# Nanobody substitutions against a Moraxella atlantae surface-adhesin E family protein

Target, a surface-adhesin E family protein from Moraxella atlantae (possibly a single domain): KDCEQVLSFFTKTYYAKAQKTADGKFYNSTVRQWKGDCANNKMSSQGYIYYTKGGSVVDSAQRNYNNWQTVYPDTVGESELNAACLLAGYRSTP

Starting nanobody, numbered sequentially along the chain like the target: QVKLEESGGGLVQAGGSLRLSCAASGSTSSITFMGWFRQAPGKEREFVADIFLRLGSTYYADSVKGRFTIYRDNYKNTVYLQMNSLKPEDTAVYYCNAQVFYEFKNYWGQGTQVTVSS

Predicted structure:
């Protein structure tokens, strides 16, 4: 119905301590790609890139399908979607 | 280059549980996501759940969240879907999917029937 309020955005997380992949590689930051549905308050996880502390790519992947999930109150996802939707003009500050 | 074999489907009473298994063979080190889709008669195949193999992160369709759990075996290229509190609406053929990102390919199993009776 309201595909016109669907947007793509990226988030970045930095970790004070190195994190470890399942196969033992270390990373210190991630960039995640999302689709956001501002009308229905949903997000879909599309992809990620993991970086070493020095900025080298450790791993990346991208889905070729959507996994829409409801965004729940008081989560990081709610904050991220709201910020993206505000910047795109699909939401207003109170 | 990746072969998937599902098992664990069947007939179950509403409110019951089933566990589906999907064993992957072949070039399994290249798989980035494994998961489950389902298709009911006359409907399009829909996403149910997946797991990101490198980190173990899981994602679920809203319709199954809280009832289904996807997980993997530590030593096997096998993922499982634990399905609890089953409803007639969960009746479908369930397909295992493995995505190999760099080949731009999805591999699919043959499907396993899940039928939930009232």
């Amino acid at each position: 119905k309201d595909c016109e309020q669907v947007l793509s955005f990226f988030t970045k997380t930095y970790y004070a301590k190195a994190q470890k992949t399942a196969d033992g590689k270390f990373y210190n930051s991630t960039v995640r790609q999302w689709k956001g549905d501002c009308a229905n308050n949903k997000m879909s996880s599309q992809g990620y890139i993991y970086y070493t502390k020095g900025g080298s790519v450790v791993d990346s992947a991208q889905r070729n399908y959507n996994n829409w999930q409801t965004v729940y109150p008081d989560t990081v996802g709610e904050s991220e979607l709201n910020a993206a939707c505000l910047l795109a003009g699909y939401r207003s500050t109170p | 280059q990746v072969k998937l074999e599902e098992s664990g489907g069947g007939l179950v009473q509403a409110g019951g549980s089933l566990r589906l298994s999907c064993a992957a063979s072949g070039s399994t080190s290249s798989i980035t996501f494994m998961g489950w889709f389902r298709q009911a008669p006359g409907k399009e195949r829909e996403f149910v759940a997946d797991i990101f193999l490198r980190l173990g992160s899981t994602y679920y369709a809203d319709s199954v969240k809280g009832r289904f759990t996807i997980y993997r075996d530590n030593y096997k290229n096998t993922v499982y879907l634990q399905m609890n509190s089953l409803k007639p609406e969960d009746t479908a053929v369930y397909y295992c999917n493995a995505q190999v990102f760099y080949e731009f390919k999805n591999y699919w199993g043959q499907g396993t029937q899940v039928t939930v009776s009232s």

All structures and binding outcomes here are computed, and none has been measured.

Round 1. Swap in Tyr102→Phe and the nanobody is predicted to bind more weakly than the starting design, which remains the template (the best design so far). Tyr102, in CDR3, makes no steady contact with the target, yet without its hydroxyl the binder cannot be placed reliably. The contacts do not explain this.

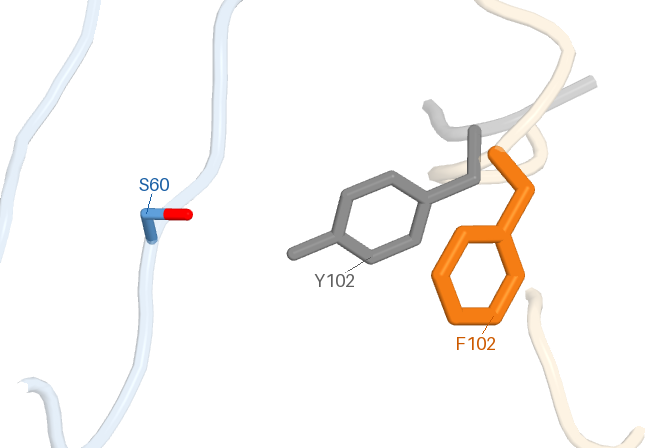
Tyr102→Phe near target Ser60, with the old side chain in gray, the new one in orange and target residues in blue. Only one of the repeated predictions is pictured each time, with dashes for its possible hydrogen bonds; the text counts only contacts that most of the models share.

Round 2. With Arg54→Val, the binder likely ranks below the template. In CDR2, Arg54 forms salt bridges with target Asp23 and Asp59 and a backbone hydrogen bond with Ala22, though it also lies near the positive Lys25. The variant's pose is uncertain, plausibly because a short, neutral valine cannot pair with those acids.

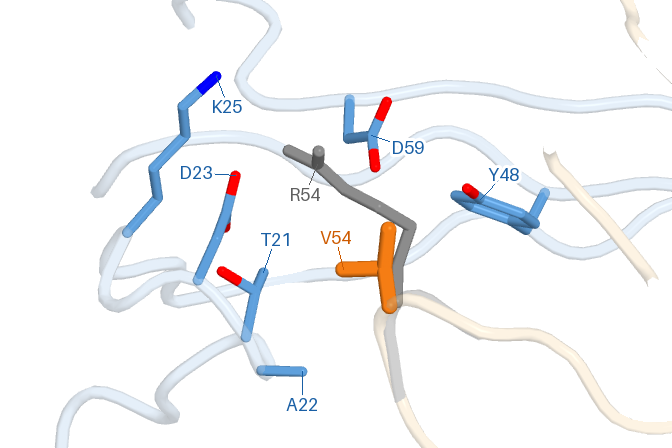
Arg54→Val overlaid on the template's pose, with target Ala22, Asp23, Lys25 and Asp59.

Round 3. For Phe52→Ser, predicted binding improves, and this variant becomes the template. The CDR2 phenylalanine rests against target Tyr48 and Ala61, whereas serine only grazes Tyr48. Binder Leu55 now reaches Tyr48 and binder Asp50 gains a hydrogen bond to target Asn67, while binder Phe101 loses target Gln62. Removing the ring may let its neighbours settle closer.

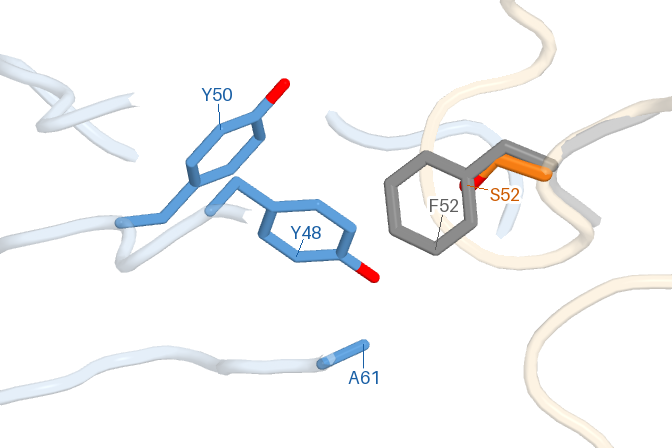
Phe52→Ser with target Tyr48, Tyr50 and Ala61.

Round 4. The Phe33→Pro variant shows a large predicted loss relative to the template. Phe33, in CDR1, lies against target Tyr48, Ala61, Gln62 and Arg63, and with proline no dependable complex emerges. Proline lacks a backbone NH and restricts the chain, so it may distort this segment as well as give up the ring's contacts.

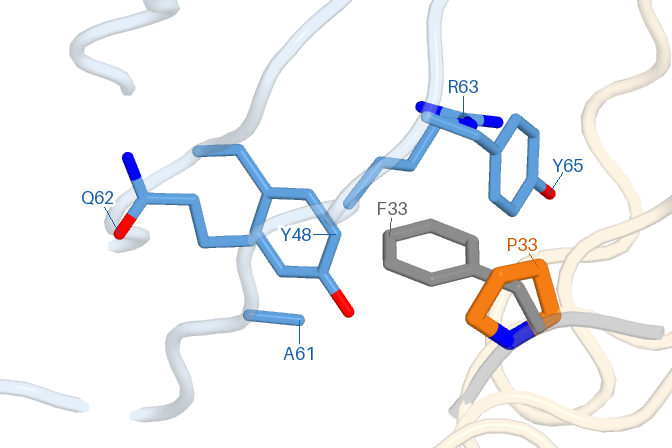
Phe33→Pro overlaid on the template's pose, with target Tyr48, Ala61, Gln62 and Arg63.

Round 5. With Phe33→Ile, the binder is expected to bind more tightly, and the substitution is carried forward. Isoleucine keeps target Ala61 and Arg63 but lets go of Tyr48 and Gln62. Binder Ser52 now hydrogen-bonds to Tyr48, and binder Gln99 trades its contacts with Gln62 and Arg63 for another hydrogen bond to target Asn64. A compact hydrophobic side chain seems to fit better here than a ring.

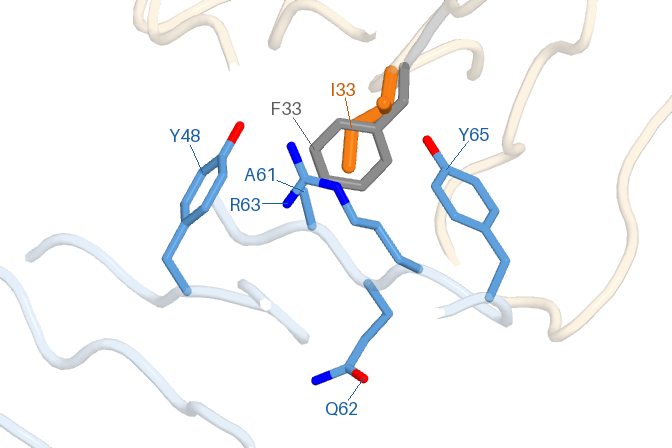
Phe33→Ile with target Tyr48, Ala61, Gln62 and Arg63.

Round 6. Swap in Asp50→Tyr and the modelled binder ends up far weaker than the template. Asp50, in CDR2, forms a salt bridge with target Arg63, hydrogen-bonds to Tyr65 and Asn67, and sits against Tyr65. The tyrosine variant has no trustworthy pose. A bulky neutral ring probably cannot stand in for a small carboxylate in this network.

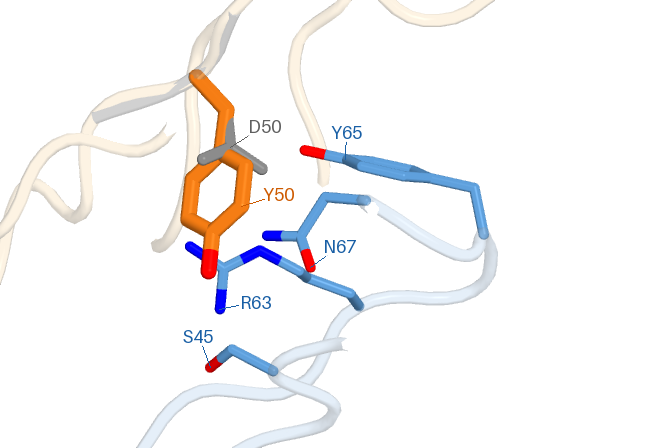
Asp50→Tyr overlaid on the template's pose, with target Arg63, Tyr65 and Asn67.

Round 7. With Asn97→Arg, the design likely ranks below the template as a binder. Asn97, in CDR3, only brushes target Tyr65, while arginine leans on that ring and hydrogen-bonds to Asn64. Binder Gln99, however, loses its hydrogen bonds to Asn64 and turns to the target's Gln62 backbone. The arginine appears to displace a better partner for Asn64.

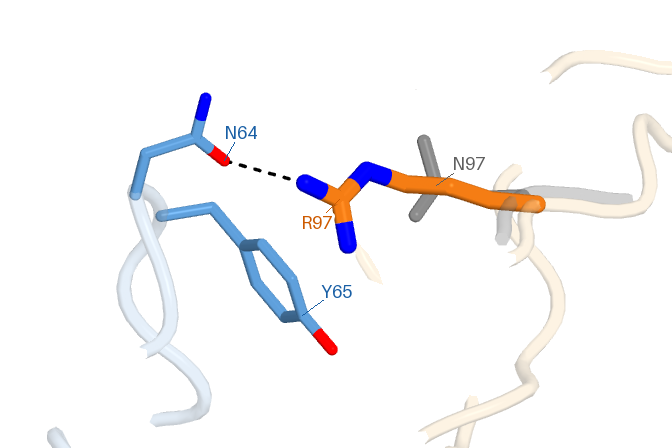
Asn97→Arg with target Asn64 and Tyr65.

Round 8. Phe101→Arg improves computed binding and joins the template. At this CDR3 position, phenylalanine rests on target Ser60, and arginine instead makes a salt bridge with Asp59. A polar side chain probably suits this acidic, hydroxyl-bearing patch better than a hydrophobic ring.

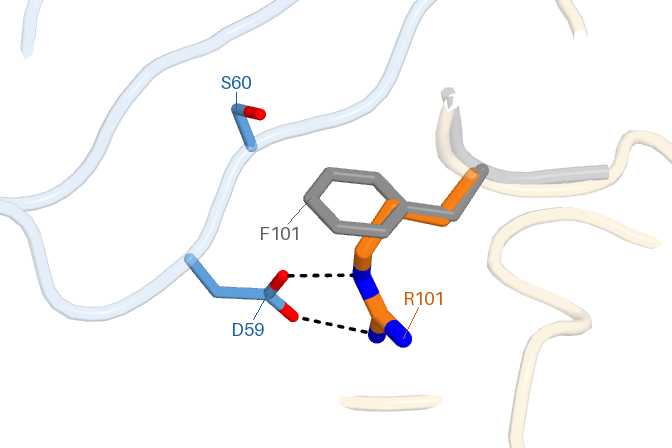
Phe101→Arg with target Asp59 and Ser60.

Round 9. For Tyr59→Gly, the prediction is rough parity with the template, which keeps its tyrosine. This CDR2 ring covers target Trp34, Ser45, Arg63 and Asn67, while glycine scarcely reaches Gln69. In CDR3, the backbones of Val100 and Glu103 gain hydrogen bonds to target Gln62, and Glu103 also to Asn64, while binder Asn106 loses its bond to Asn64. These gains may offset the missing ring.

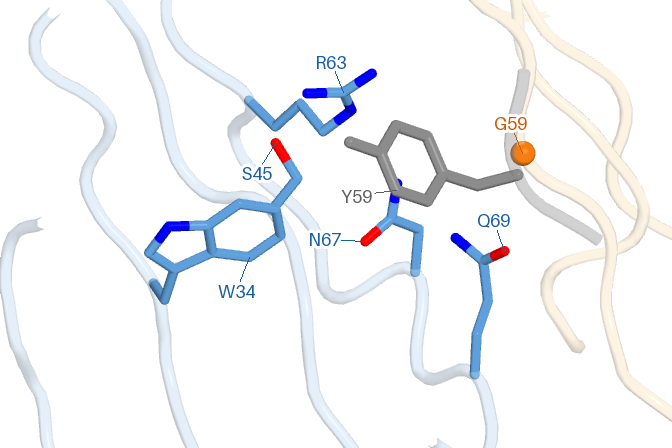
Tyr59→Gly with target Trp34, Ser45, Arg63, Asn67 and Gln69.

Round 10. With Arg101→Gln, the binder is expected to bind about as tightly as the template, so arginine stays. Hydrogen bonds to the side chain and backbone of target Ser60 replace the salt bridge with Asp59. Binder Arg54 loses its salt bridge to target Asp23, and CDR3 regroups around Asn64 through backbone hydrogen bonds. Position 101 seems to need polarity more than charge.

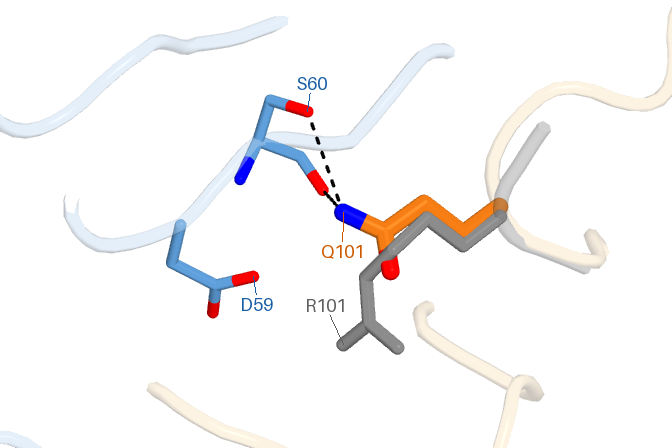
Arg101→Gln with target Asp59 and Ser60.

Round 11. Swap in Asp50→Asn and the predicted result is a much weaker binder, so the template is unchanged. The variant cannot be positioned with any certainty. Asparagine is about the same size and could still hydrogen-bond to target Tyr65 and Asn67, but it cannot form the salt bridge with Arg63. This suggests that the charge matters.

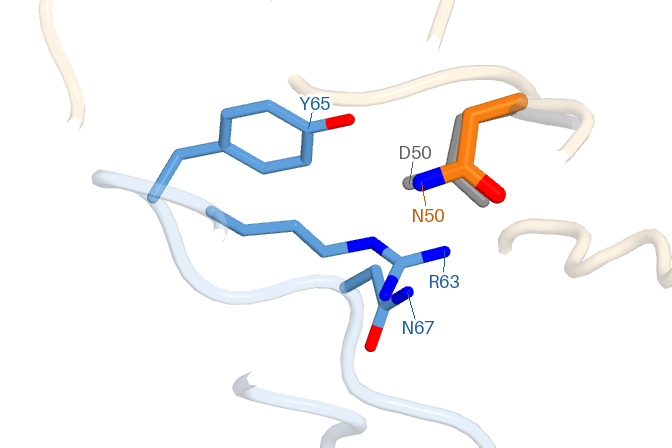
Asp50→Asn overlaid on the template's pose, with target Arg63, Tyr65 and Asn67.

Round 12. With Ile33→Asp, the binder likely ranks far below the template. Aspartate forms a salt bridge with target Arg63 but gives up isoleucine's nonpolar contacts with Ala61 and Arg63. CDR2 loosens too, as Arg54, Leu55 and Tyr59 lose contacts with target Ala22, Tyr27 and Trp34, respectively. Burying another acid close to binder Asp50 may cost more than the salt bridge returns.

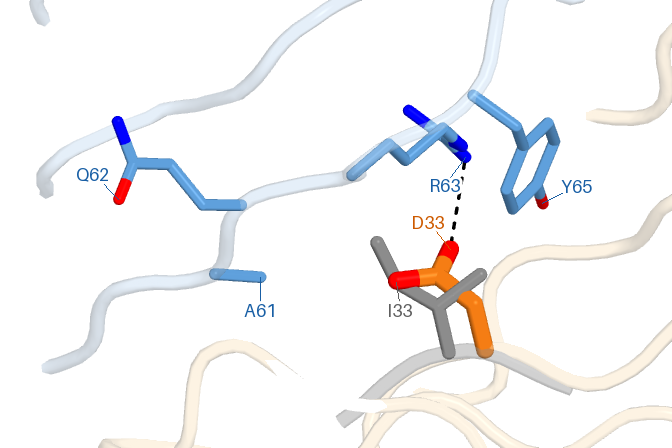
Ile33→Asp with target Ala61, Gln62, Arg63 and Tyr65.

Round 13. Under Ser52→Gly, modelled binding holds about level, and the template keeps serine. The serine touches and hydrogen-bonds to target Tyr48, which glycine hardly contacts. That bond evidently adds little, supporting the idea that serine's earlier benefit comes from removing the phenylalanine ring.

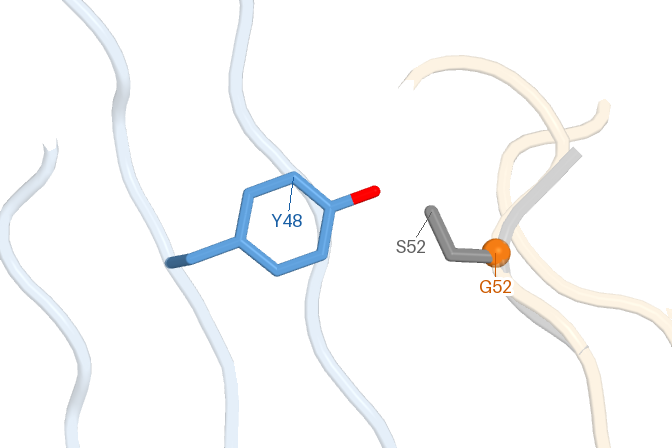
Ser52→Gly with target Tyr48.

Round 14. For Asp50→Glu, the computed result is a large loss relative to the template, with no reliable binding geometry. Glutamate keeps the charge but is a methylene longer. Together with the tyrosine and asparagine variants, this suggests that engaging target Arg63, Tyr65 and Asn67 takes a carboxylate at aspartate's reach.

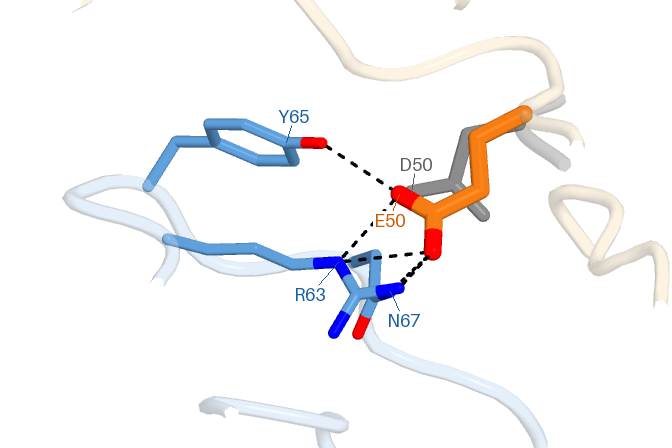
Asp50→Glu overlaid on the template's pose, with target Arg63, Tyr65 and Asn67.

Round 15. With Ser52→Glu, the binder is expected to bind more tightly, and this becomes the template. Glutamate gives up the hydrogen bond to target Tyr48 but still lies against the ring, and it forms salt bridges with Arg32 and Arg63. Binder Ser57 and Tyr59 also gain hydrogen bonds to Arg32. A flexible acid apparently exploits a positive patch that phenylalanine, serine and glycine cannot.

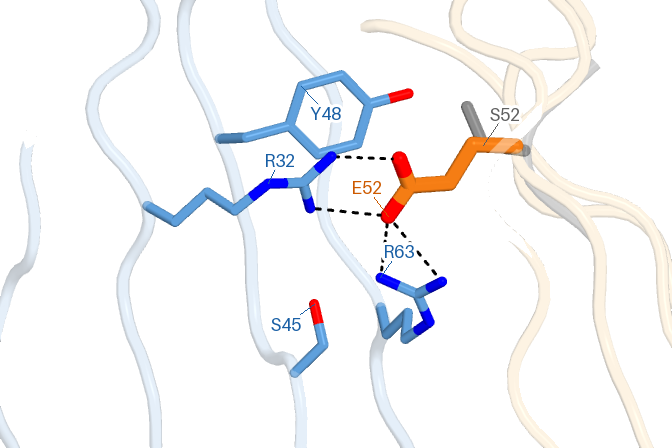
Ser52→Glu with target Arg32, Tyr48 and Arg63.

Round 16. Swap in Ile33→Trp and the binder is predicted to end up far weaker than the template. Tryptophan keeps target Ala61 and Arg63, adds Tyr48, Gln62 and Tyr65, and hydrogen-bonds to Tyr65. Binder Arg54 and Gln99 gain polar contacts with target Asp59 and Gln62, but binder Glu52 no longer presses against Arg63, and Gln99 leaves Tyr65. The large ring probably crowds the site despite touching more of it.

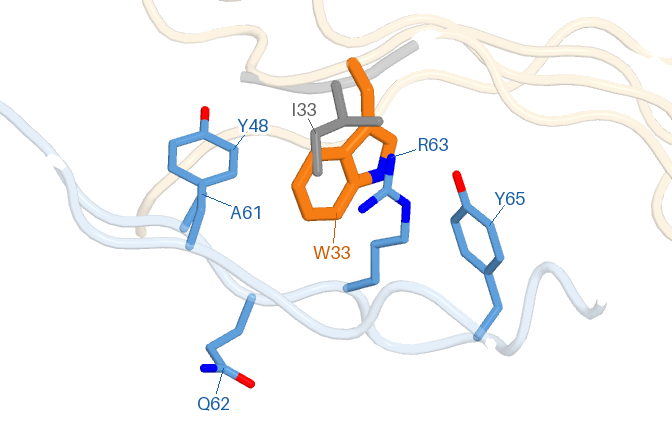
Ile33→Trp with target Tyr48, Ala61, Gln62, Arg63 and Tyr65.

Round 17. With Asn106→Asp, the design likely ranks alongside the template as a binder, and asparagine is retained. Either side chain at this CDR3 position hydrogen-bonds to target Asn64. That partner is a neutral amide, which may be why the added charge makes little difference.

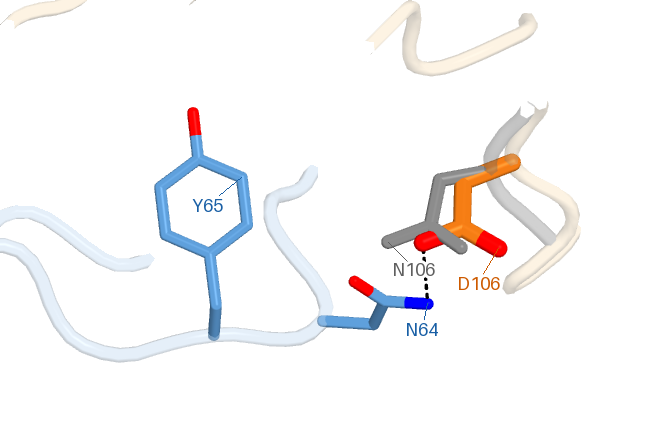
Asn106→Asp with target Asn64 and Tyr65.

Round 18. With Ile33→Val, predicted binding stays about the same, and isoleucine is kept. Valine maintains contact with target Arg63 but not Ala61. Binder Gln99 shifts from target Tyr65 to Gln62, which binder Phe104 leaves. Either compact, branched hydrophobic residue seems adequate.

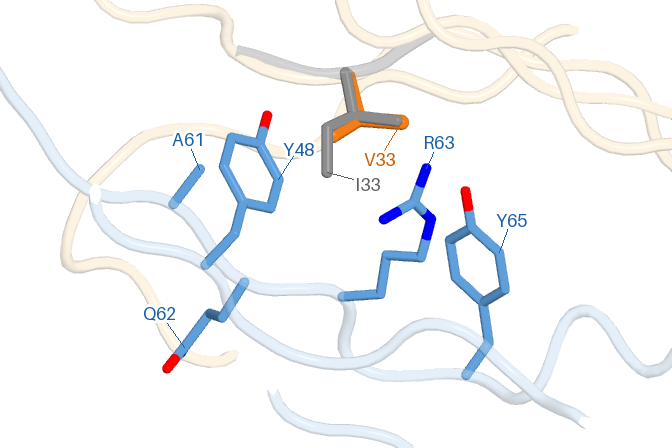
Ile33→Val with target Ala61, Gln62, Arg63 and Tyr65.

The best design overall is the template from round 15, carrying Phe33→Ile, Phe52→Glu and Phe101→Arg. It is predicted to bind far better than the starting nanobody, and its interface is modelled with confidence.

Final sequence: QVKLEESGGGLVQAGGSLRLSCAASGSTSSITIMGWFRQAPGKEREFVADIELRLGSTYYADSVKGRFTIYRDNYKNTVYLQMNSLKPEDTAVYYCNAQVRYEFKNYWGQGTQVTVSS

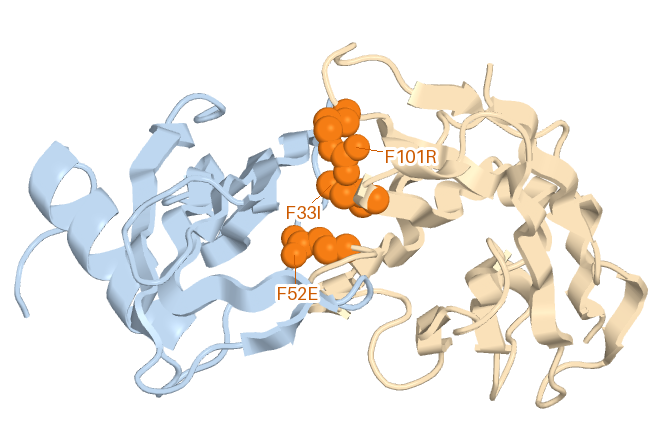
The final complex, with the target in pale blue, the binder in pale orange and the side chains that differ from the start as orange spheres.

Against this target, the predictions favor a binder built around the stretch from Asp59 to Asn67, especially Arg63. They favor aspartate at binder position 50 for target Arg63, Tyr65 and Asn67, and glutamate at 52 to bridge target Arg32 and Arg63. Binder position 33 does best with isoleucine or valine, and 101 with a long polar side chain, arginine or glutamine, facing target Asp59 and Ser60. Binder Arg54 is worth keeping beside target Asp23, as is Tyr102 for reasons that remain unclear, while positions 59 and 106 tolerate the changes tried. Binder Phe37 and Phe47 against target Tyr65, and binder Asp62 against target Lys42, also contribute contacts but are untested.

The predictions disfavor tyrosine, asparagine or glutamate at binder position 50, proline, aspartate or tryptophan at 33, and an arginine at 97 that competes with binder Gln99 for target Asn64. Phenylalanine at 33, 52 or 101 does less well than the residues chosen there. Throughout, they favor a side chain whose size and polarity suit its site over one that simply makes more contacts.